Side-chain substitutions in a minibinder against an anti-anti-sigma factor

The target is the anti-anti-sigma regulatory factor (antagonist of anti-sigma factor) from Gammaproteobacteria.

Target sequence: MSVETKSSTDGSVTISIRGQFDFGVVNQFRKAYEAHPQARSFCVDMRQTVRIDSSALGMLLNMRLYLGGNRAKIRIINCSNEIRKIFEIAKFEKSFIIESDADVL

Starting minibinder sequence: MTFEEKLESVLGRAKARFGLPGSQVDNLRRAFRAFYRLIRSDESSADEIDGALLPLNAELSKLPEPAFEFVDGYFFEILQ

Predicted structure:
Amino acid sequence: MSVETKSSTDGSVTISIRGQFDFGVVNQFRKAYEAHPQARSFCVDMRQTVRIDSSALGMLLNMRLYLGGNRAKIRIINCSNEIRKIFEIAKFEKSFIIESDADVL
Amino acid sequence: MTFEEKLESVLGRAKARFGLPGSQVDNLRRAFRAFYRLIRSDESSADEIDGALLPLNAELSKLPEPAFEFVDGYFFEILQ
Repeated sequence: MSVETKSSTDGSVTISIRGQFDFGVVNQFRKAYEAHPQARSFCVDMRQTVRIDSSALGMLLNMRLYLGGNRAKIRIINCSNEIRKIFEIAKFEKSFIIESDADVL
Repeated sequence: MTFEEKLESVLGRAKARFGLPGSQVDNLRRAFRAFYRLIRSDESSADEIDGALLPLNAELSKLPEPAFEFVDGYFFEILQ
């Protein structure tokens, strides 16, 4: 499992999570968003995320709190159906922008 | 099964299998209930949900690793 970051020229930072998103990557995940205090927005890309647990929910919420709560611009993209259902159960759409691939509609 | 039935089943089995103190089980039960109540309400704010989830994570993190893996393996099932 790994956490990688990529900065874009538009001021966004993409944090890509590969494998299991759990407490085992807590330091990598924290460093990823703390290292970019100038970012205008963050995107958490879960295309390669196989599984999450309850600690992943907590880590996402800690990220949001660190970035200013309701002022934070955090998108979560490319979730599997299973992970999308988990975010729905936890009501994460109240805290994060969870994007669908249906942009052409 | 209801949320209460699922929660008591999982916590009861964890207590028996891993020898958890009754007070620790009580703390987990209280934290699960607080979070569940908020995610069931359409009127809960993001901040209220945060305020209940983070204490629940804290109680789970106090569990010995095998007990954490057991309880957390049912986390989303309990809350459905």

All structures and binding effects described here were predicted by computation, and none was measured.

The first variant, S61R, was a predicted improvement on the starting design. S61, in the binder's third helix, had no steady contact with the target, whereas arginine packed against target F23. Its long side chain and flat guanidinium group probably suited an aromatic ring that serine was too short to reach. This variant became the parent.

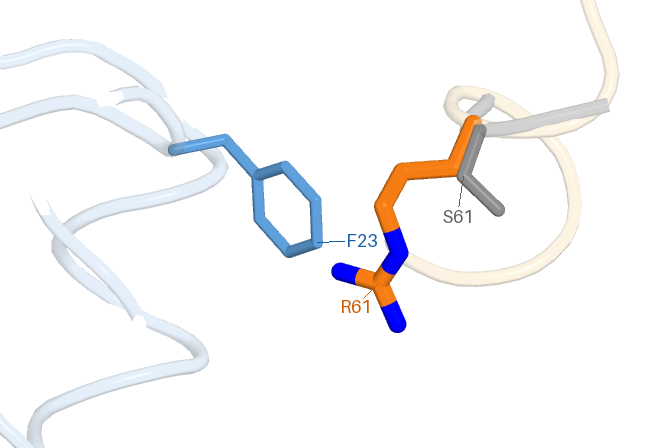
S61R beside target F23, with the old side chain in gray, the new one in orange and the target in blue. Dashes in these pictures mark polar contacts in a single prediction; the text counts only contacts that most of the models share.

Carrying F35I/F75L, the binder was predicted to underperform the parent. In helix 2, isoleucine lost the contact F35 had made with target A90, and in helix 4, leucine only grazed target S54, where F75 had packed. Binder L53 also left target L57, though binder D50 gained a hydrogen bond to target S95. The smaller side chains may have filled the interface less well, but their effects could not be separated. Both were dropped.

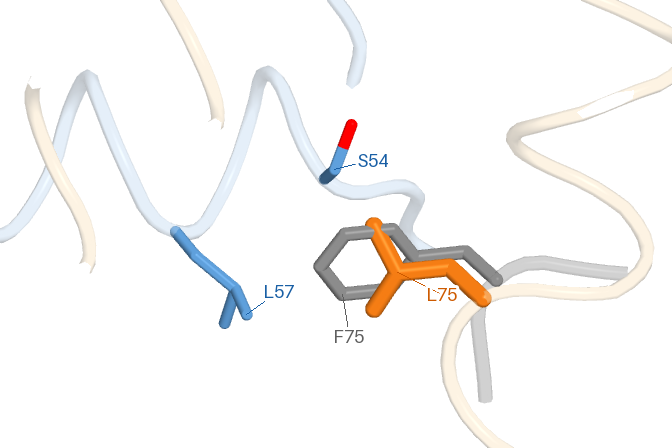
F75L with target S54 and L57.

All told, the S44A variant was expected to bind about as well as the parent. This binder loop residue hydrogen-bonded to target K94 through the backbone before and after, which suggests the serine hydroxyl contributed little. The parent kept S44.

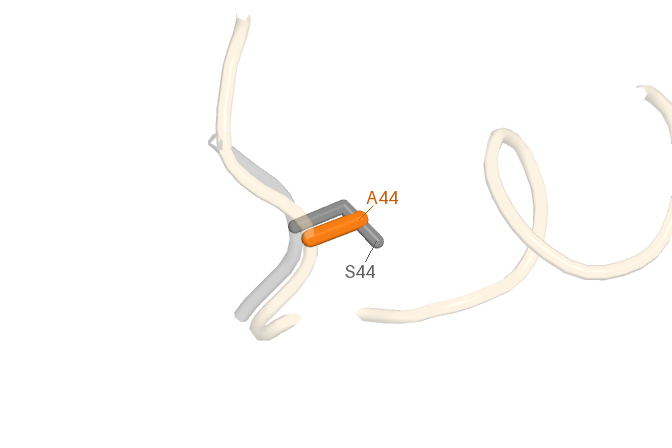
S44A, with no target residue near enough to be drawn.

I39V, in helix 2, came out as a neutral change in predicted binding. Isoleucine lay against target I89 and K91, and valine against target A90 and K91. Trading one small contact for another apparently cost little, and I39 stayed.

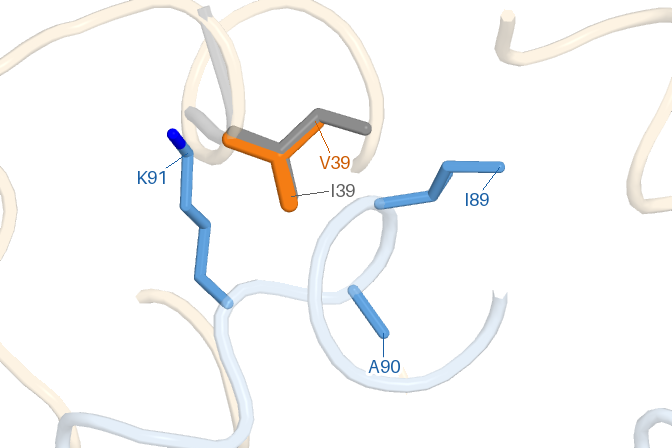
I39V with target I89, A90 and K91.

With A46W/L60T, both in helix 3, modelled binding fell far below the parent's. A46 had touched target K94, while tryptophan also reached target R64 and N70 and hydrogen-bonded to the latter. Binder position 60 only brushed target S54 either way. These contacts do not explain the loss. A bulky ring among polar residues, or threonine's poorer fit in a helix, could have been responsible. Neither substitution was kept.

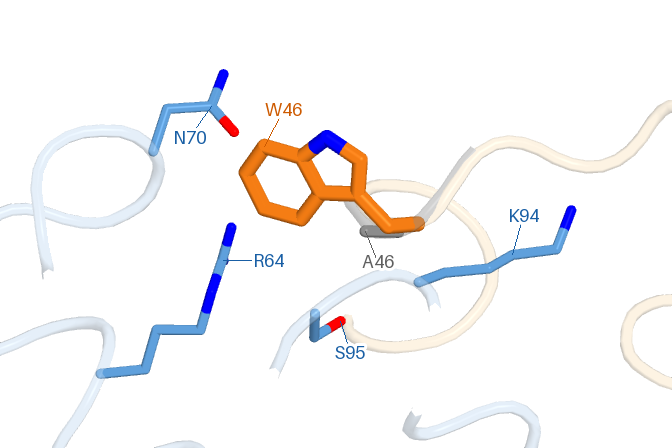
A46W with target R64, N70, K94 and S95.

The S44Y/N57H variant was predicted to bind far more weakly. Tyrosine rested on target K91 and K94 but lost the loop's backbone hydrogen bond. In helix 3, histidine exchanged N57's hydrogen bond to the target S54 backbone for packing on target S54 and S55 and hydrogen bonds to S55. Meanwhile, binder I49 came off target K91 and K94, and binder D50 came off target L61. The new contacts seem to have displaced more useful ones, and the pair was discarded.

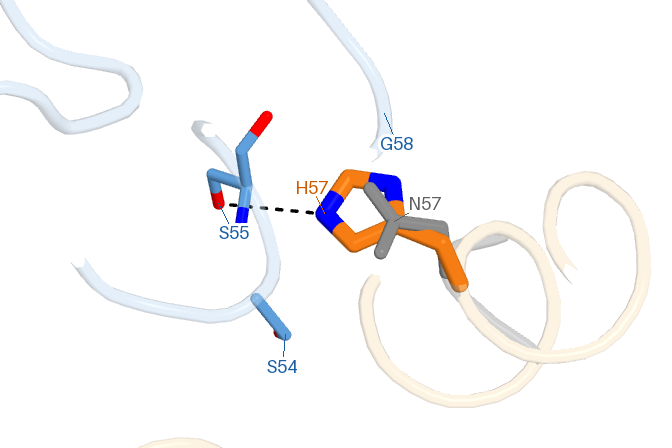
N57H with target S54, S55 and G58.

I39Y/I49M was a large setback for computed binding. Tyrosine kept the contacts with target I89 and K91 and added a backbone hydrogen bond to K91. In helix 3, however, methionine only skimmed target A90 and K91, where I49 had packed against target K91 and K94. Binder F35 and L53 also lost target A90 and F92, respectively. Looser packing on the lysines is a plausible cause, though neither substitution was tested alone. The parent was unchanged.

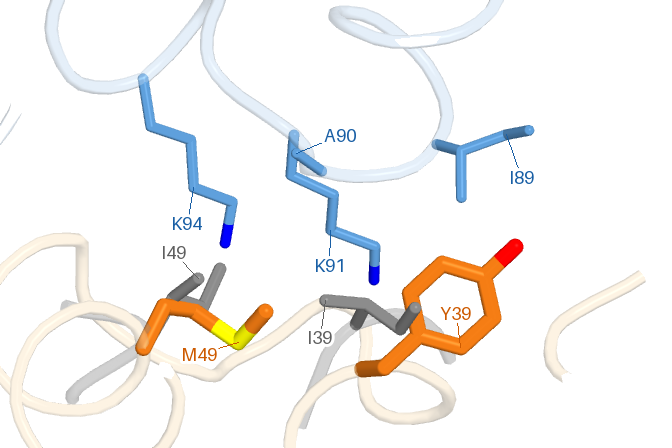
I39Y/I49M with target I89, A90, K91 and K94.

The binder carrying R61E fell short of the parent in predicted affinity. Glutamate hardly reached target F23, on which arginine had rested. As with the original serine, a shorter side chain seemed unable to cover the ring, and a carboxylate is generally a poor partner for an aromatic face. R61 was retained.

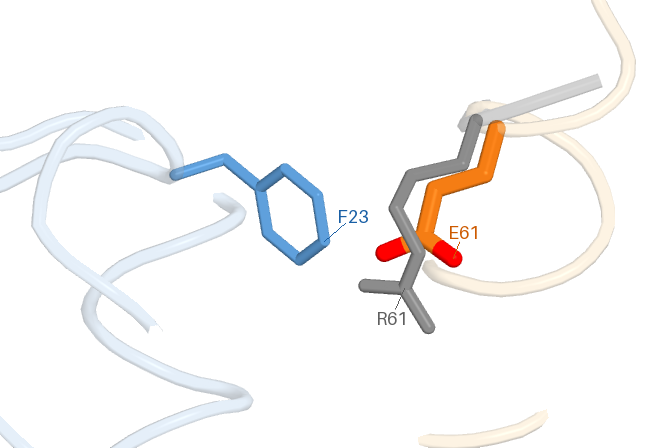
R61E beside target F23.

Overall, the N57I/F76V variant was predicted to bind more strongly. Isoleucine gave up the hydrogen bond to the target S54 backbone and packed against target S54 and L57. In helix 4, F76 had contacted target D53, L57 and I86, while valine sat on target I86 and I89. Binder F68, F75 and L79 gained contacts with target D53, L57 and I89, respectively, although binder F35, L53 and L54 lost those with target A90, F92 and G58. Nonpolar packing around target L57 and a better-seated helix 4 may explain the gain, but the credit belongs to the pair. This became the parent, with R61 carried along.

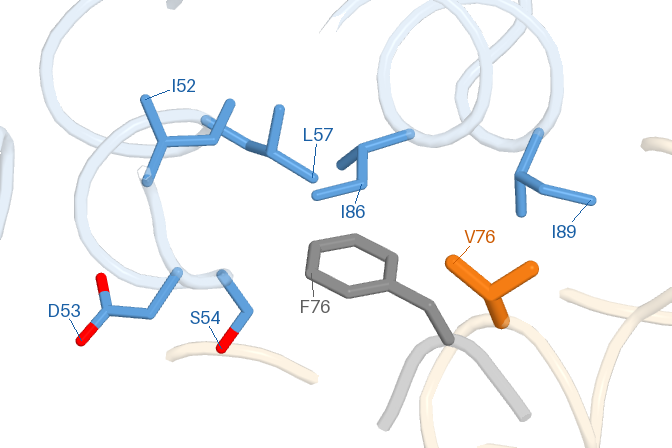
F76V with target I52, D53, S54, L57, I86 and I89.

A58S was neutral in the predictions. Neither alanine nor serine at this helix 3 position made a lasting contact with the target, so the added hydroxyl presumably had nothing to offer the interface. A58 remained.

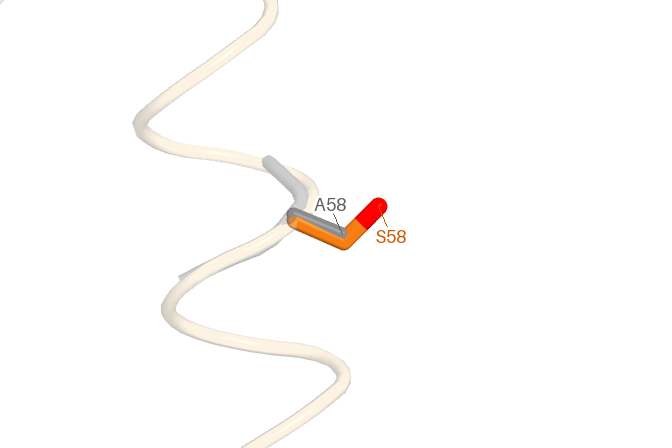
A58S, with no target residue close enough to appear.

With D50I in helix 3, the binder roughly matched the parent's modelled affinity. Isoleucine still packed against target L61 but lost aspartate's salt bridge to target R64 and hydrogen bond to target S95. Those polar interactions may have been worth little after the cost of shedding water, or nonpolar packing may have made up for them. The parent kept D50.

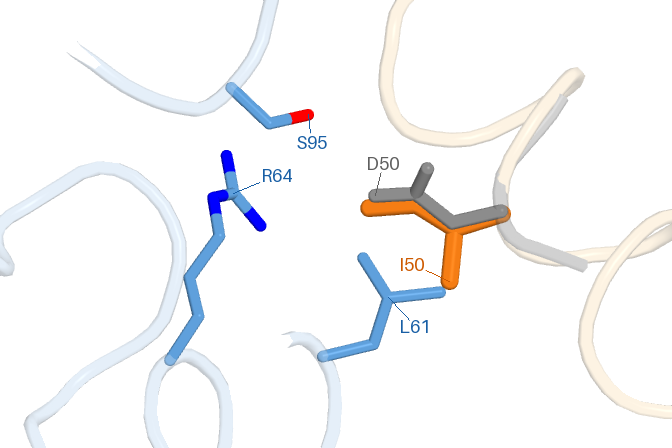
D50I with target L61, R64 and S95.

The S44W variant was expected to bind much more weakly. Tryptophan lay against target K91 and K94, but the backbone hydrogen bond to K94 disappeared. Despite some gains elsewhere, binder I49 lost target K94 and binder D50 lost target L61. The same losses had accompanied S44Y/N57H, while alanine had been tolerated, so a large ring here probably disturbed the seating of the loop and helix 3. S44 stayed.

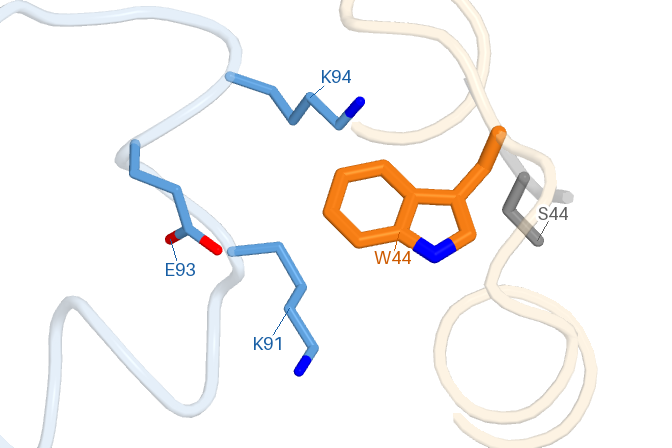
S44W with target K91, E93 and K94.

D72H, in helix 4, was a major predicted setback. Aspartate sat near the like charge of target D53, but hydrogen-bonded to both the backbone and side chain of target S54. Histidine removed that charge pairing and packed against both residues, yet kept only the bond to the backbone. The compact carboxylate's hold on S54 seems to have mattered more than any repulsion, and D72 was retained.

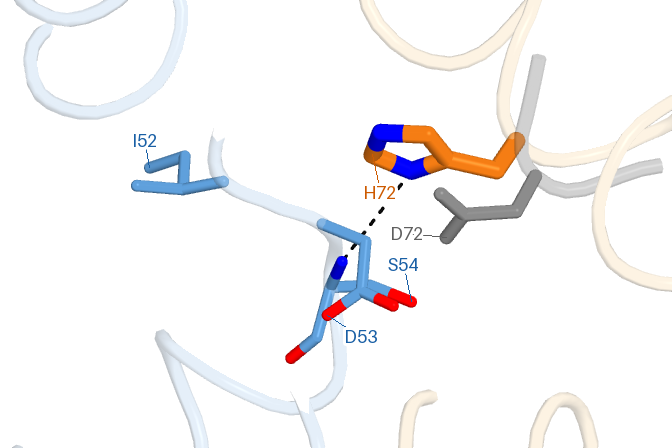
D72H with target I52, D53 and S54.

Carrying V76P, the binder was about level with the parent in computed binding. Proline kept valine's contact with target I86 and lost the one with target I89. Proline usually strains a helix, and the contacts do not explain why it was tolerated here. It was not carried forward.

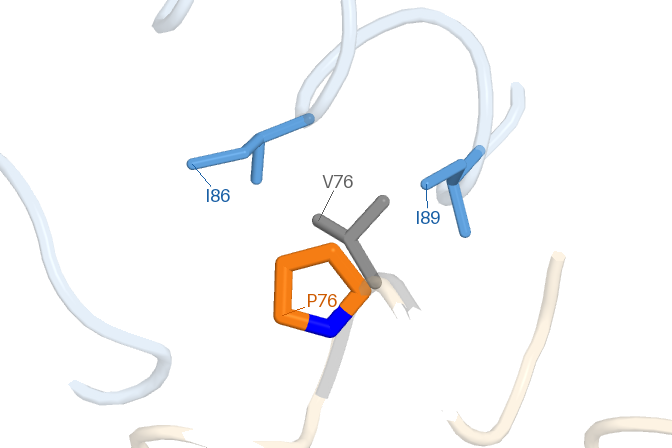
V76P with target I86 and I89.

On balance, the I39R/Q80L variant was predicted to bind much like the parent. I39 had touched only target K91. Arginine added packing on target I89 and a hydrogen bond to its backbone, but brought a positive charge close to K91. At the binder's C terminus, leucine packed against target I89, which glutamine had only grazed. Repulsion may have offset the extra contacts, or they may simply have added little. Neither substitution was adopted.

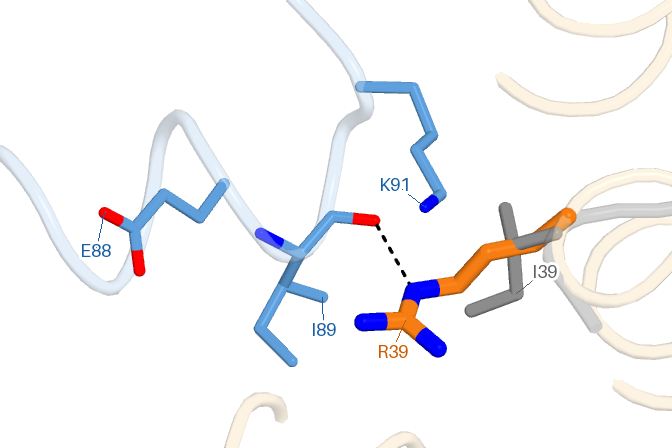
I39R with target E88, I89 and K91.

V76L amounted to a neutral change in modelled affinity. Leucine kept the contact with target I89 and traded target I86 for K85, while binder I57 picked up target G58. Together with the proline result, this suggested some freedom in the shape of the side chain at binder position 76. V76 stayed.

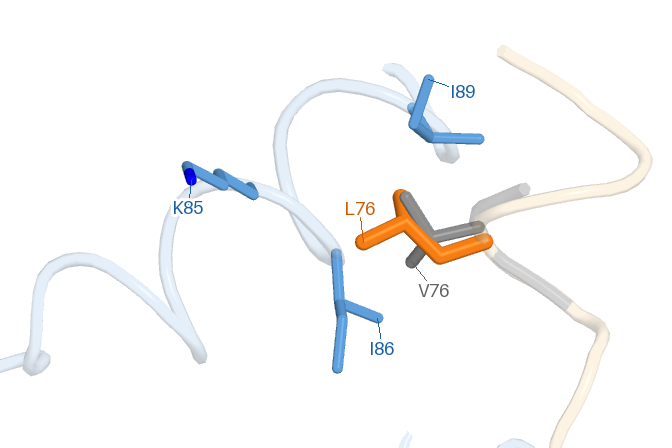
V76L with target K85, I86 and I89.

The best design overall carried N57I/S61R/F76V. It was predicted to bind far better than the starting design, and its interface was modelled with confidence.

Final sequence: MTFEEKLESVLGRAKARFGLPGSQVDNLRRAFRAFYRLIRSDESSADEIDGALLPLIAELRKLPEPAFEFVDGYFVEILQ

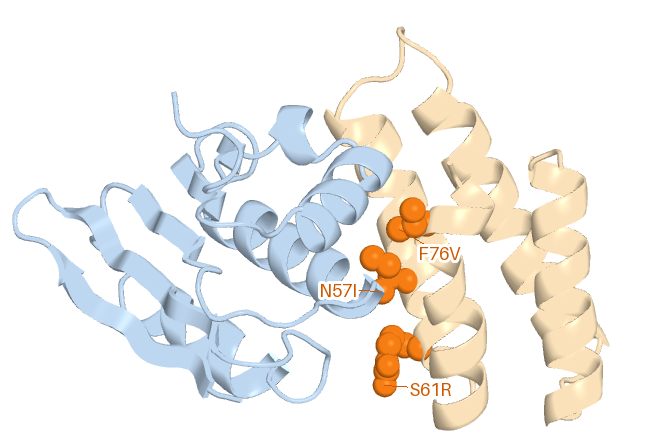
The whole final complex, with the target in pale blue, the binder in pale orange and the side chains of N57I/S61R/F76V as orange spheres.

Against this target, the predictions favor a largely nonpolar interface carried by binder helices 3 and 4. Binder L53, L54, I57 and F75 cover the patch formed by target S54, L57 and L61, while binder V76 and L79 cover the one at target I86 and I89. Isoleucine at 57 and valine at 76 are favored as a pair, with some latitude at 76. Around this core, the favored binder has arginine at 61 to reach target F23, aspartate at 72 to hydrogen-bond with target S54, and a small residue at 44 that preserves the backbone hydrogen bond to target K94. The packing of binder I49 on target K91 and K94 also looks worth keeping.

The predictions argue against a bulky aromatic at binder position 44, glutamate at 61 and histidine at 72, and against F35I/F75L, A46W/L60T and I39Y/I49M as pairs. Binder positions 39, 50 and 58 accepted some substitutions without benefit. Extra contacts alone were a poor guide, since several larger side chains touched more of the target in variants whose predicted binding fell sharply.